Client: The target is a bacterial thioredoxin-like fold domain-containing protein, possibly just one domain of it: MQFIVYTRRGDSHGATIAGLIRALLSSRMVAGHVQLIDDPDLLRMNYISNVPTVMLDGSYISSGYVPTRSELETAIDRRQQALALSRSVFENTGDSRRWRR

The starting minibinder is: SPDYWTDKEAAIVIFEWFKDIVKNGGSSDELDEAKESFEAIFEGYKENKDDDDDDDDDDMTPEEFEELFKEFEEIYEKAKKKSS

The predicted pose of the binder on its target:
């Protein structure tokens, strides 16, 4: 899973949030990485109007505020569940004849 | 209920992660990322501490922060020597 933290240059909140996310991923033994983006052109291209903005795999976690611990933990858990469920569905699709409609 | 990060919670979480990086033989880049994140919390703490001495039940005292920062620096210096 990939986190993106959008921030402004000179704003320490971005580095704090990135560190918190990396720490939570490590403690939960979850594979993932965190990208910090402070380039104004990239913020504009990605329609980021507020900072900090935190995204996980293309979905918003927070916009314009530092995400809470609960928000980060819930996002990680839900993303892990979605990835596990998606893998299970693919493993079960080998017999398409039972699902004819 | 408010479950936003206190400076104490953020510092402890990042410090425990930093110690885990050192224990598992983390890269120089990982050490530097942890240091930047820990320093960011400290800068935020300094900006807010003027008003917090009276009402700071759940947050870190200056003495606690100094002890934690000293421990962090000691571990960081040892780890950088091993990684170089």

Where do they meet?

Consultant: Along the target's helix from Ser12 to Ser26, and around its Pro67, Thr68 and Arg69. The binder contributes two helices and a loop bearing Trp5. Every structure here is computed, and every effect on binding comes from calculation rather than experiment.

Client: The first round puts aspartate in place of the binder's Glu73, on its third helix, with no steady target contact.

Consultant: That scores above the start and becomes the running best. Asp73 makes no steady contact either, so the interface doesn't explain the gain.

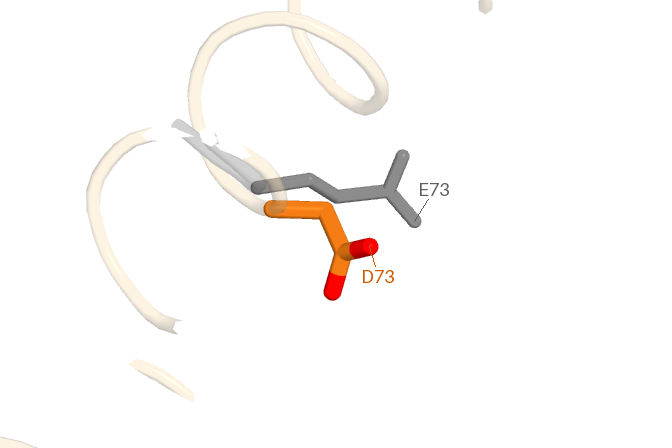
Aspartate in place of Glu73, with the old side chain gray and the new orange; target residues, blue in these close-ups, are too distant to appear. Throughout, dashed lines are the polar contacts of just the one model drawn; only those that persist from model to model count as bonds in the text.

Client: On the binder's second helix, what about threonine in place of Ile41, which grazes the target's Thr16, and lysine in place of Glu43, which has no steady partner?

Consultant: A predicted gain, and both carry forward. Thr41 hydrogen-bonds to the target's Thr16, including through backbone, and Lys43 packs against its Ser12, though binder Ala40 leaves Thr16. Polar pairing may suit this spot, but neither substitution is isolated.

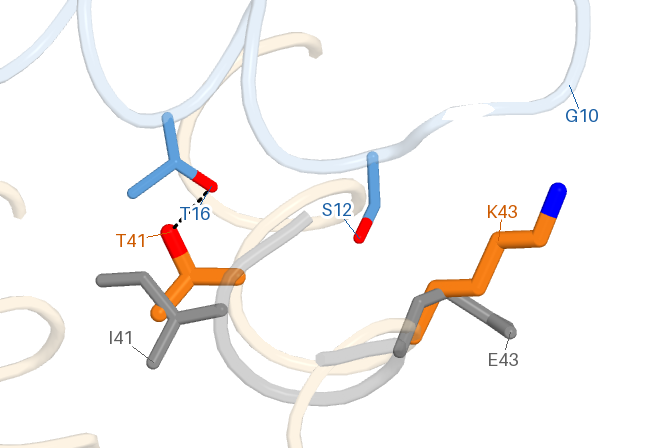
Threonine in place of Ile41 and lysine in place of Glu43, with the target's Gly10, Ser12 and Thr16.

Client: Next, leucine in place of Phe18, which lacks target contacts, and leucine in place of Gly44, which brushes the target's Ser12.

Consultant: This is expected to be a stronger binder, so both stay. Leu18 gains no partner, but Leu44 rests against the target's Ser12, His13 and Thr16, plausibly filling space glycine leaves empty, though credit remains shared. Binder Asp20 gains a hydrogen bond to target Ser26, while Thr41 loses one to Thr16.

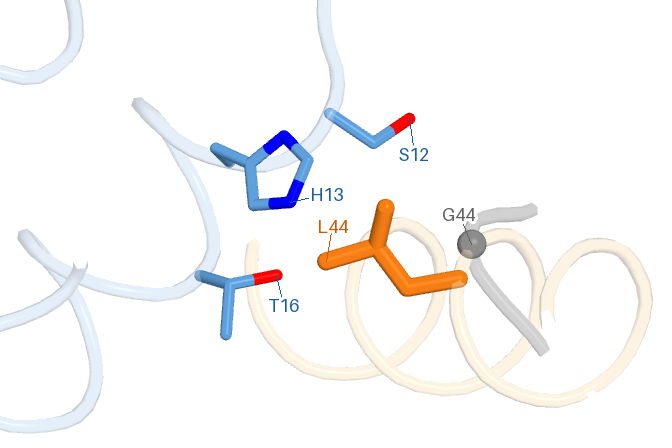
Leucine in place of Gly44, with the target's Ser12, His13 and Thr16.

Client: And leucine in place of first-helix Val13, which skims the target's Leu20, Ala23 and Arg69?

Consultant: It scores level with the running best and isn't kept. Leu13 packs against the target's Leu20, Ala23 and Leu24, but the added hydrophobic contact brings no evident benefit.

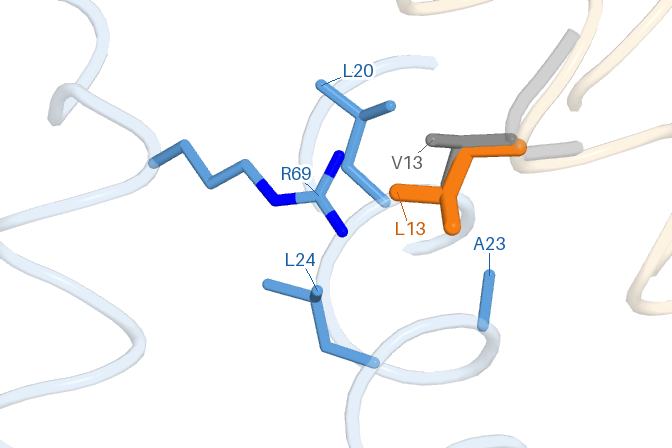
Leucine in place of Val13, with the target's Leu20, Ala23, Leu24 and Arg69.

Client: What about lysine in place of third-helix Phe69, which has no steady target contact?

Consultant: Predicted binding hardly moves, probably because lysine doesn't engage the target either. The running best stands.

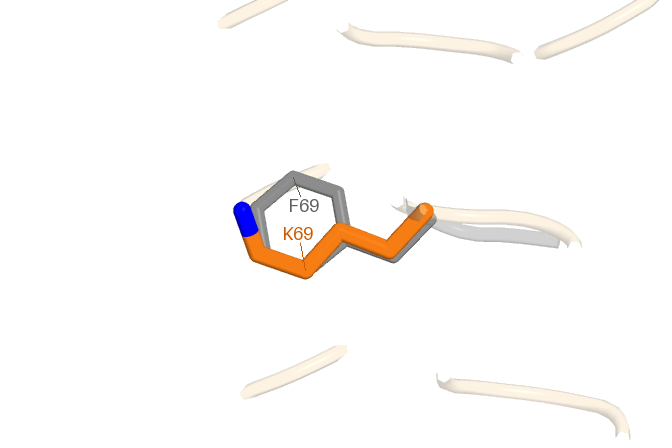
Lysine in place of Phe69, with no target residue close enough to draw.

Client: Now glutamine in place of Glu33, which forms a salt bridge with the target's Arg22, and aspartate in place of Glu39, which has no partner.

Consultant: The pair is computed to be neutral and is set aside. Gln33 loses the salt bridge but still lies against Arg22, and Asp39 stays unengaged. That charge pairing appears dispensable.

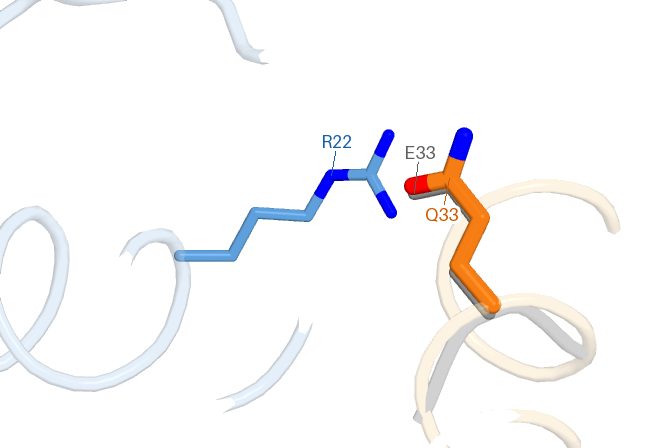
Glutamine in place of Glu33, with the target's Arg22.

Client: And leucine in place of Asp55, a binder loop residue without target contacts?

Consultant: It scores about the same and is dropped. Leucine finds no hydrophobic partner on the target.

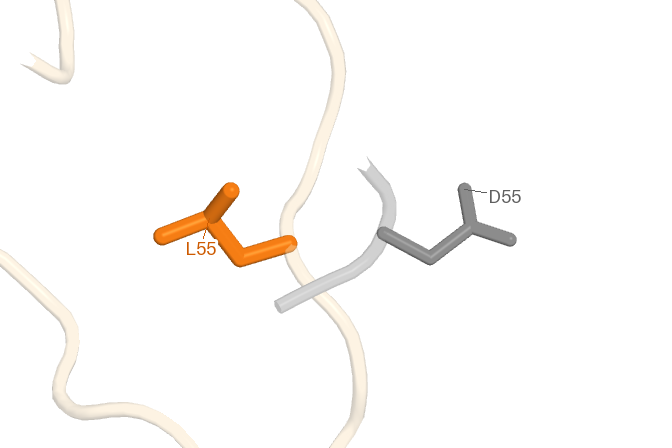
Leucine in place of Asp55, the old binder laid onto the new pose, with no target residue nearby.

Client: This round has glutamate in place of Ala10, valine in place of Ile14, serine in place of Asp20 and aspartate in place of Glu36. On the target, Ala10 grazes Leu20, Ile14 packs against Gly19 and Leu20, Asp20 hydrogen-bonds to Ser26, and Glu36 brushes Ala15.

Consultant: A large predicted loss, with no reliable binding arrangement, so none is kept. Adding charge and trimming hydrophobic packing beside the target's Leu20 could both hurt, but the causes can't be separated.

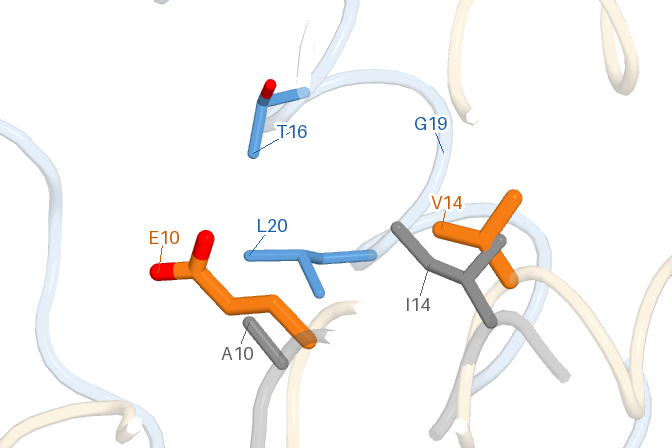
Valine in place of Ile14 and glutamate in place of Ala10, with the target's Thr16, Gly19 and Leu20.

Client: What of lysine in place of Trp5 and lysine in place of Ala40? Trp5 lies against the target's Leu20, Leu24, Thr68 and Arg69 and hydrogen-bonds to its Pro67 backbone. Ala40 sits against target Ser12 and Ala15.

Consultant: That scores far below the running best and is discarded. The complex can't be modelled with confidence. Lysine may suit neither the leucine patch nor the close helix contact, and either substitution could be responsible.

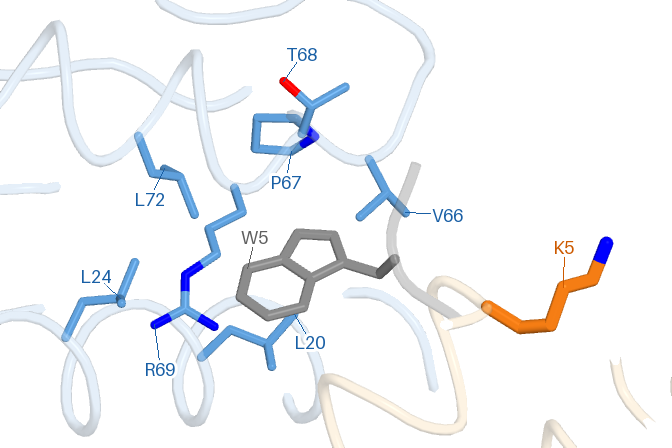
Lysine in place of Trp5, laid onto the earlier pose, with the target's Leu20, Leu24, Pro67, Thr68 and Arg69.

Client: Next, glycine in place of Asp3, which leans on the target's Thr68, plus leucine in place of Val13 again, near target Leu20, Ala23 and Arg69.

Consultant: No real predicted change, so neither stays. Gly3 makes a backbone-to-backbone hydrogen bond with the target's Arg69, and Leu13 meets its Ala23 and Leu24. Both positions seem tolerant.

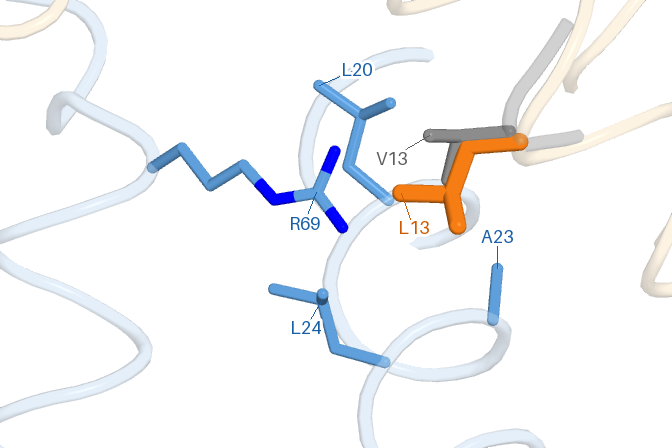
Leucine in place of Val13, beside the target's Leu20, Ala23, Leu24 and Arg69.

Client: How about histidine in place of first-helix Trp17, which covers the target's Arg22 and Ala23?

Consultant: The two score alike, and tryptophan remains. Histidine holds both contacts, suggesting a smaller ring suffices, although binder Asp20 loses its bond to target Ser26.

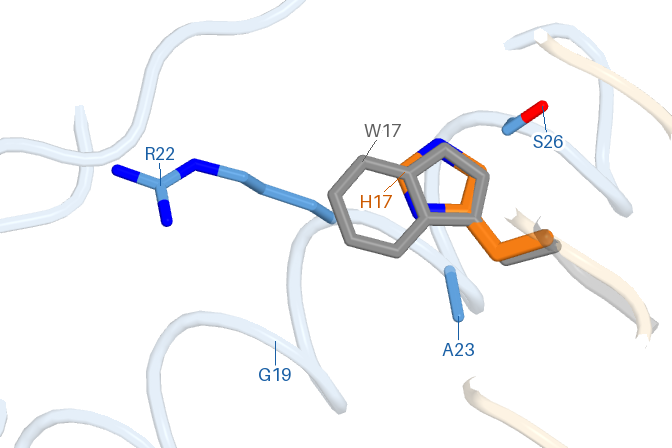
Histidine in place of Trp17, with the target's Gly19, Arg22, Ala23 and Ser26.

Client: Then alanine in place of Asp20, the partner of target Ser26, with lysine in place of Glu74, which has none?

Consultant: Also computed to be neutral, and not retained. Ala20 only brushes Ser26, and Lys74 makes no steady contact. That hydrogen bond apparently adds little.

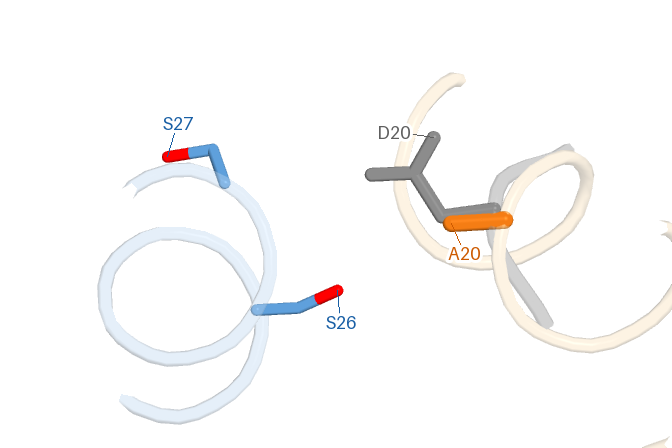
Alanine in place of Asp20, with the target's Ser26 and Ser27.

Client: What about phenylalanine in place of Trp5, which spans the target's Leu20, Leu24 and Pro67 to Arg69?

Consultant: It is predicted to diminish binding, so tryptophan stays. Phe5 keeps the target's Leu20, Thr68 and Arg69 and reaches Leu72, but loses Leu24 and the Pro67 hydrogen bond. Binder Ile14 and Asp20 lose target Leu20 and Ser26 respectively, while Asp3 gains a backbone bond to Arg69. Tryptophan's larger ring and NH donor probably both help.

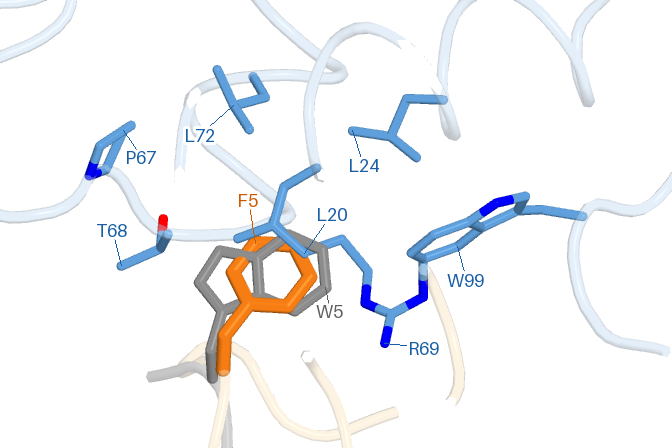
Phenylalanine in place of Trp5, with the target's Leu20, Leu24, Pro67, Thr68, Arg69 and Leu72.

Client: And alanine in place of Asp3, against the target's Thr68?

Consultant: It scores on a par and isn't adopted. Ala3 only skims Thr68, while binder Thr41 regains its bond to target Thr16. The aspartate seems unnecessary.

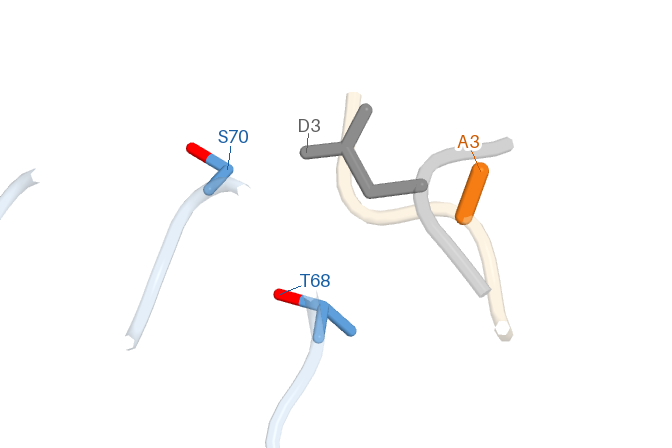
Alanine in place of Asp3, with the target's Thr68 and Ser70.

Client: Now arginine in place of Ala40, against the target's Ser12 and Ala15.

Consultant: This is expected to be a far weaker binder, with no trustworthy placement, and is rejected. The helices likely sit too close for a long, charged side chain, which would also fit the earlier lysine result.

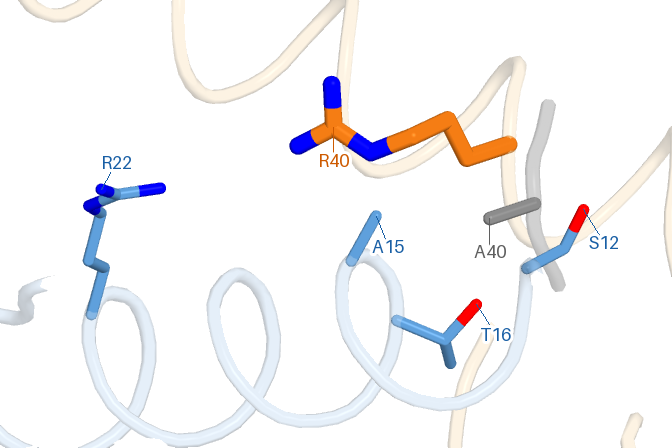
Arginine in place of Ala40, with the target's Ser12, Ala15, Thr16 and Arg22.

Client: Take alanine in place of Tyr4, glutamine in place of Glu33, aspartate in place of Glu39 and lysine in place of Phe69. Tyr4 rests on the target's Thr68, Glu33 pairs with its Arg22, and the others lack contacts.

Consultant: The combination is predicted to boost binding and becomes the running best. Ala4 grazes Thr68, Gln33 lies against Arg22, and the others remain unengaged. Binder Glu36 now packs against target Ala15 and Thr41 regains its Thr16 bond, while Asp20 loses Ser26. The other substitutions were neutral earlier, which hints at Ala4, but it is never tried alone.

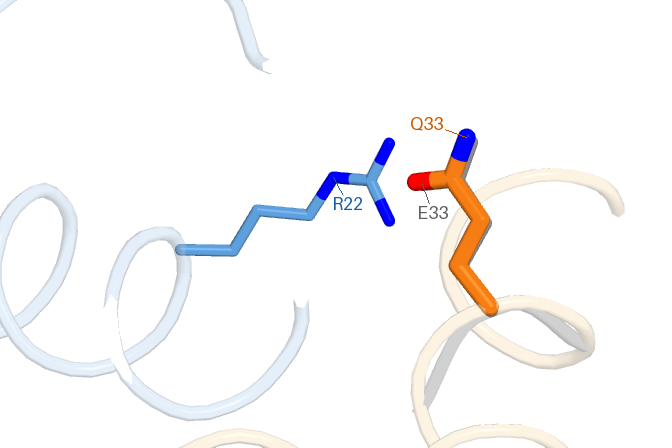
Glutamine in place of Glu33, beside the target's Arg22.

Client: Next come asparagine in place of Asp3, arginine in place of Glu36, isoleucine in place of Ala40 and tryptophan in place of Thr41. On the target, these touch Thr68 lightly, Ala15, Ser12 with Ala15, and Thr16, respectively.

Consultant: The set is computed to be strongly unfavorable and is discarded. No dependable complex emerges. Extra bulk probably crowds the target's helix, and tryptophan lacks threonine's hydroxyl, but no single culprit is established.

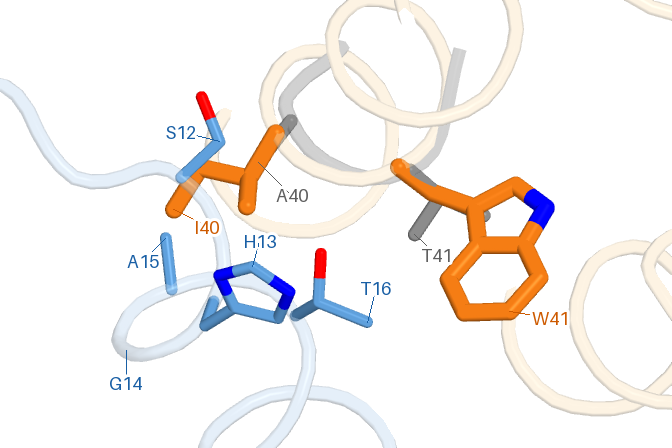
Isoleucine in place of Ala40 and tryptophan in place of Thr41, laid onto the earlier pose, with the target's Ser12 through Thr16.

Client: And tyrosine in place of Phe15, which has no target contact, with alanine in place of Ser37, which hydrogen-bonds to the target's Ala15 and Gly19 backbone?

Consultant: Predicted binding is essentially unchanged, and neither is kept. Tyr15 stays unengaged, Ala37 brushes target Ala15, Thr16 and Gly19, and binder Ala10 now packs against target Leu20. Smallness may matter more than the hydroxyl at position 37.

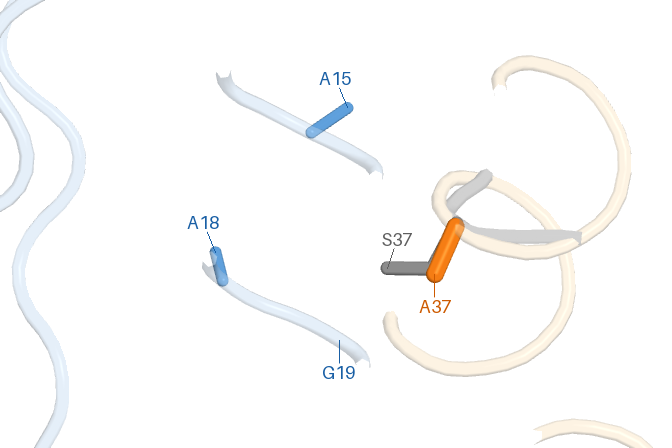
Alanine in place of Ser37, with the target's Ala15, Ala18 and Gly19.

Client: Which design comes out best overall?

Consultant: The one from the round introducing Ala4. It scores far above the start, with a confidently modelled interface: SPDAWTDKEAAIVIFEWLKDIVKNGGSSDELDQAKESFDATFKLYKENKDDDDDDDDDDMTPEEFEELKKEFDEIYEKAKKKSS

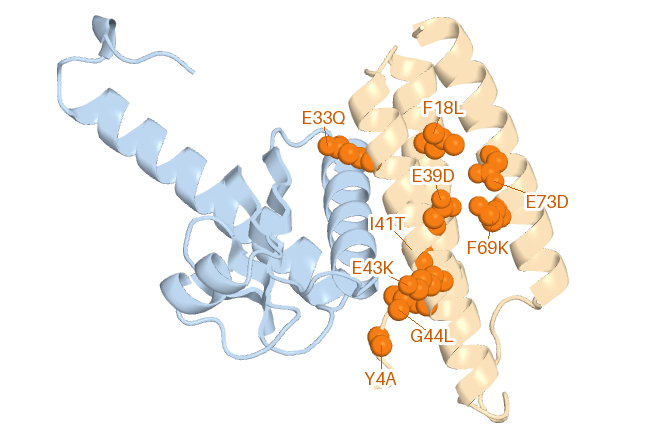
The final complex, target pale blue and binder pale orange, with side chains that differ from the start as orange spheres.

Client: What does this target want from a binder?

Consultant: The predictions favor tryptophan at binder position 5, covering the target's Leu20 and Leu24 and hydrogen-bonding to its Pro67 backbone. On the first helix, the best design has hydrophobic Ile14 against target Gly19 and Leu20, a ring at 17 over Arg22 and Ala23, and Glu9 in a salt bridge with Arg69, though Glu9 is never varied.

On the second helix, they favor small residues at 37 and 40, with threonine at 41 bonding to target Thr16 and leucine at 44 against Ser12 and His13, though those two each arrive with another substitution. Charge at binder positions 20 and 33 looks optional. Avoid long, charged side chains at 40 and shrinking Trp5, and be wary of combined changes that add bulk near the target's Ala15 and Thr16 or charge beside its Leu20.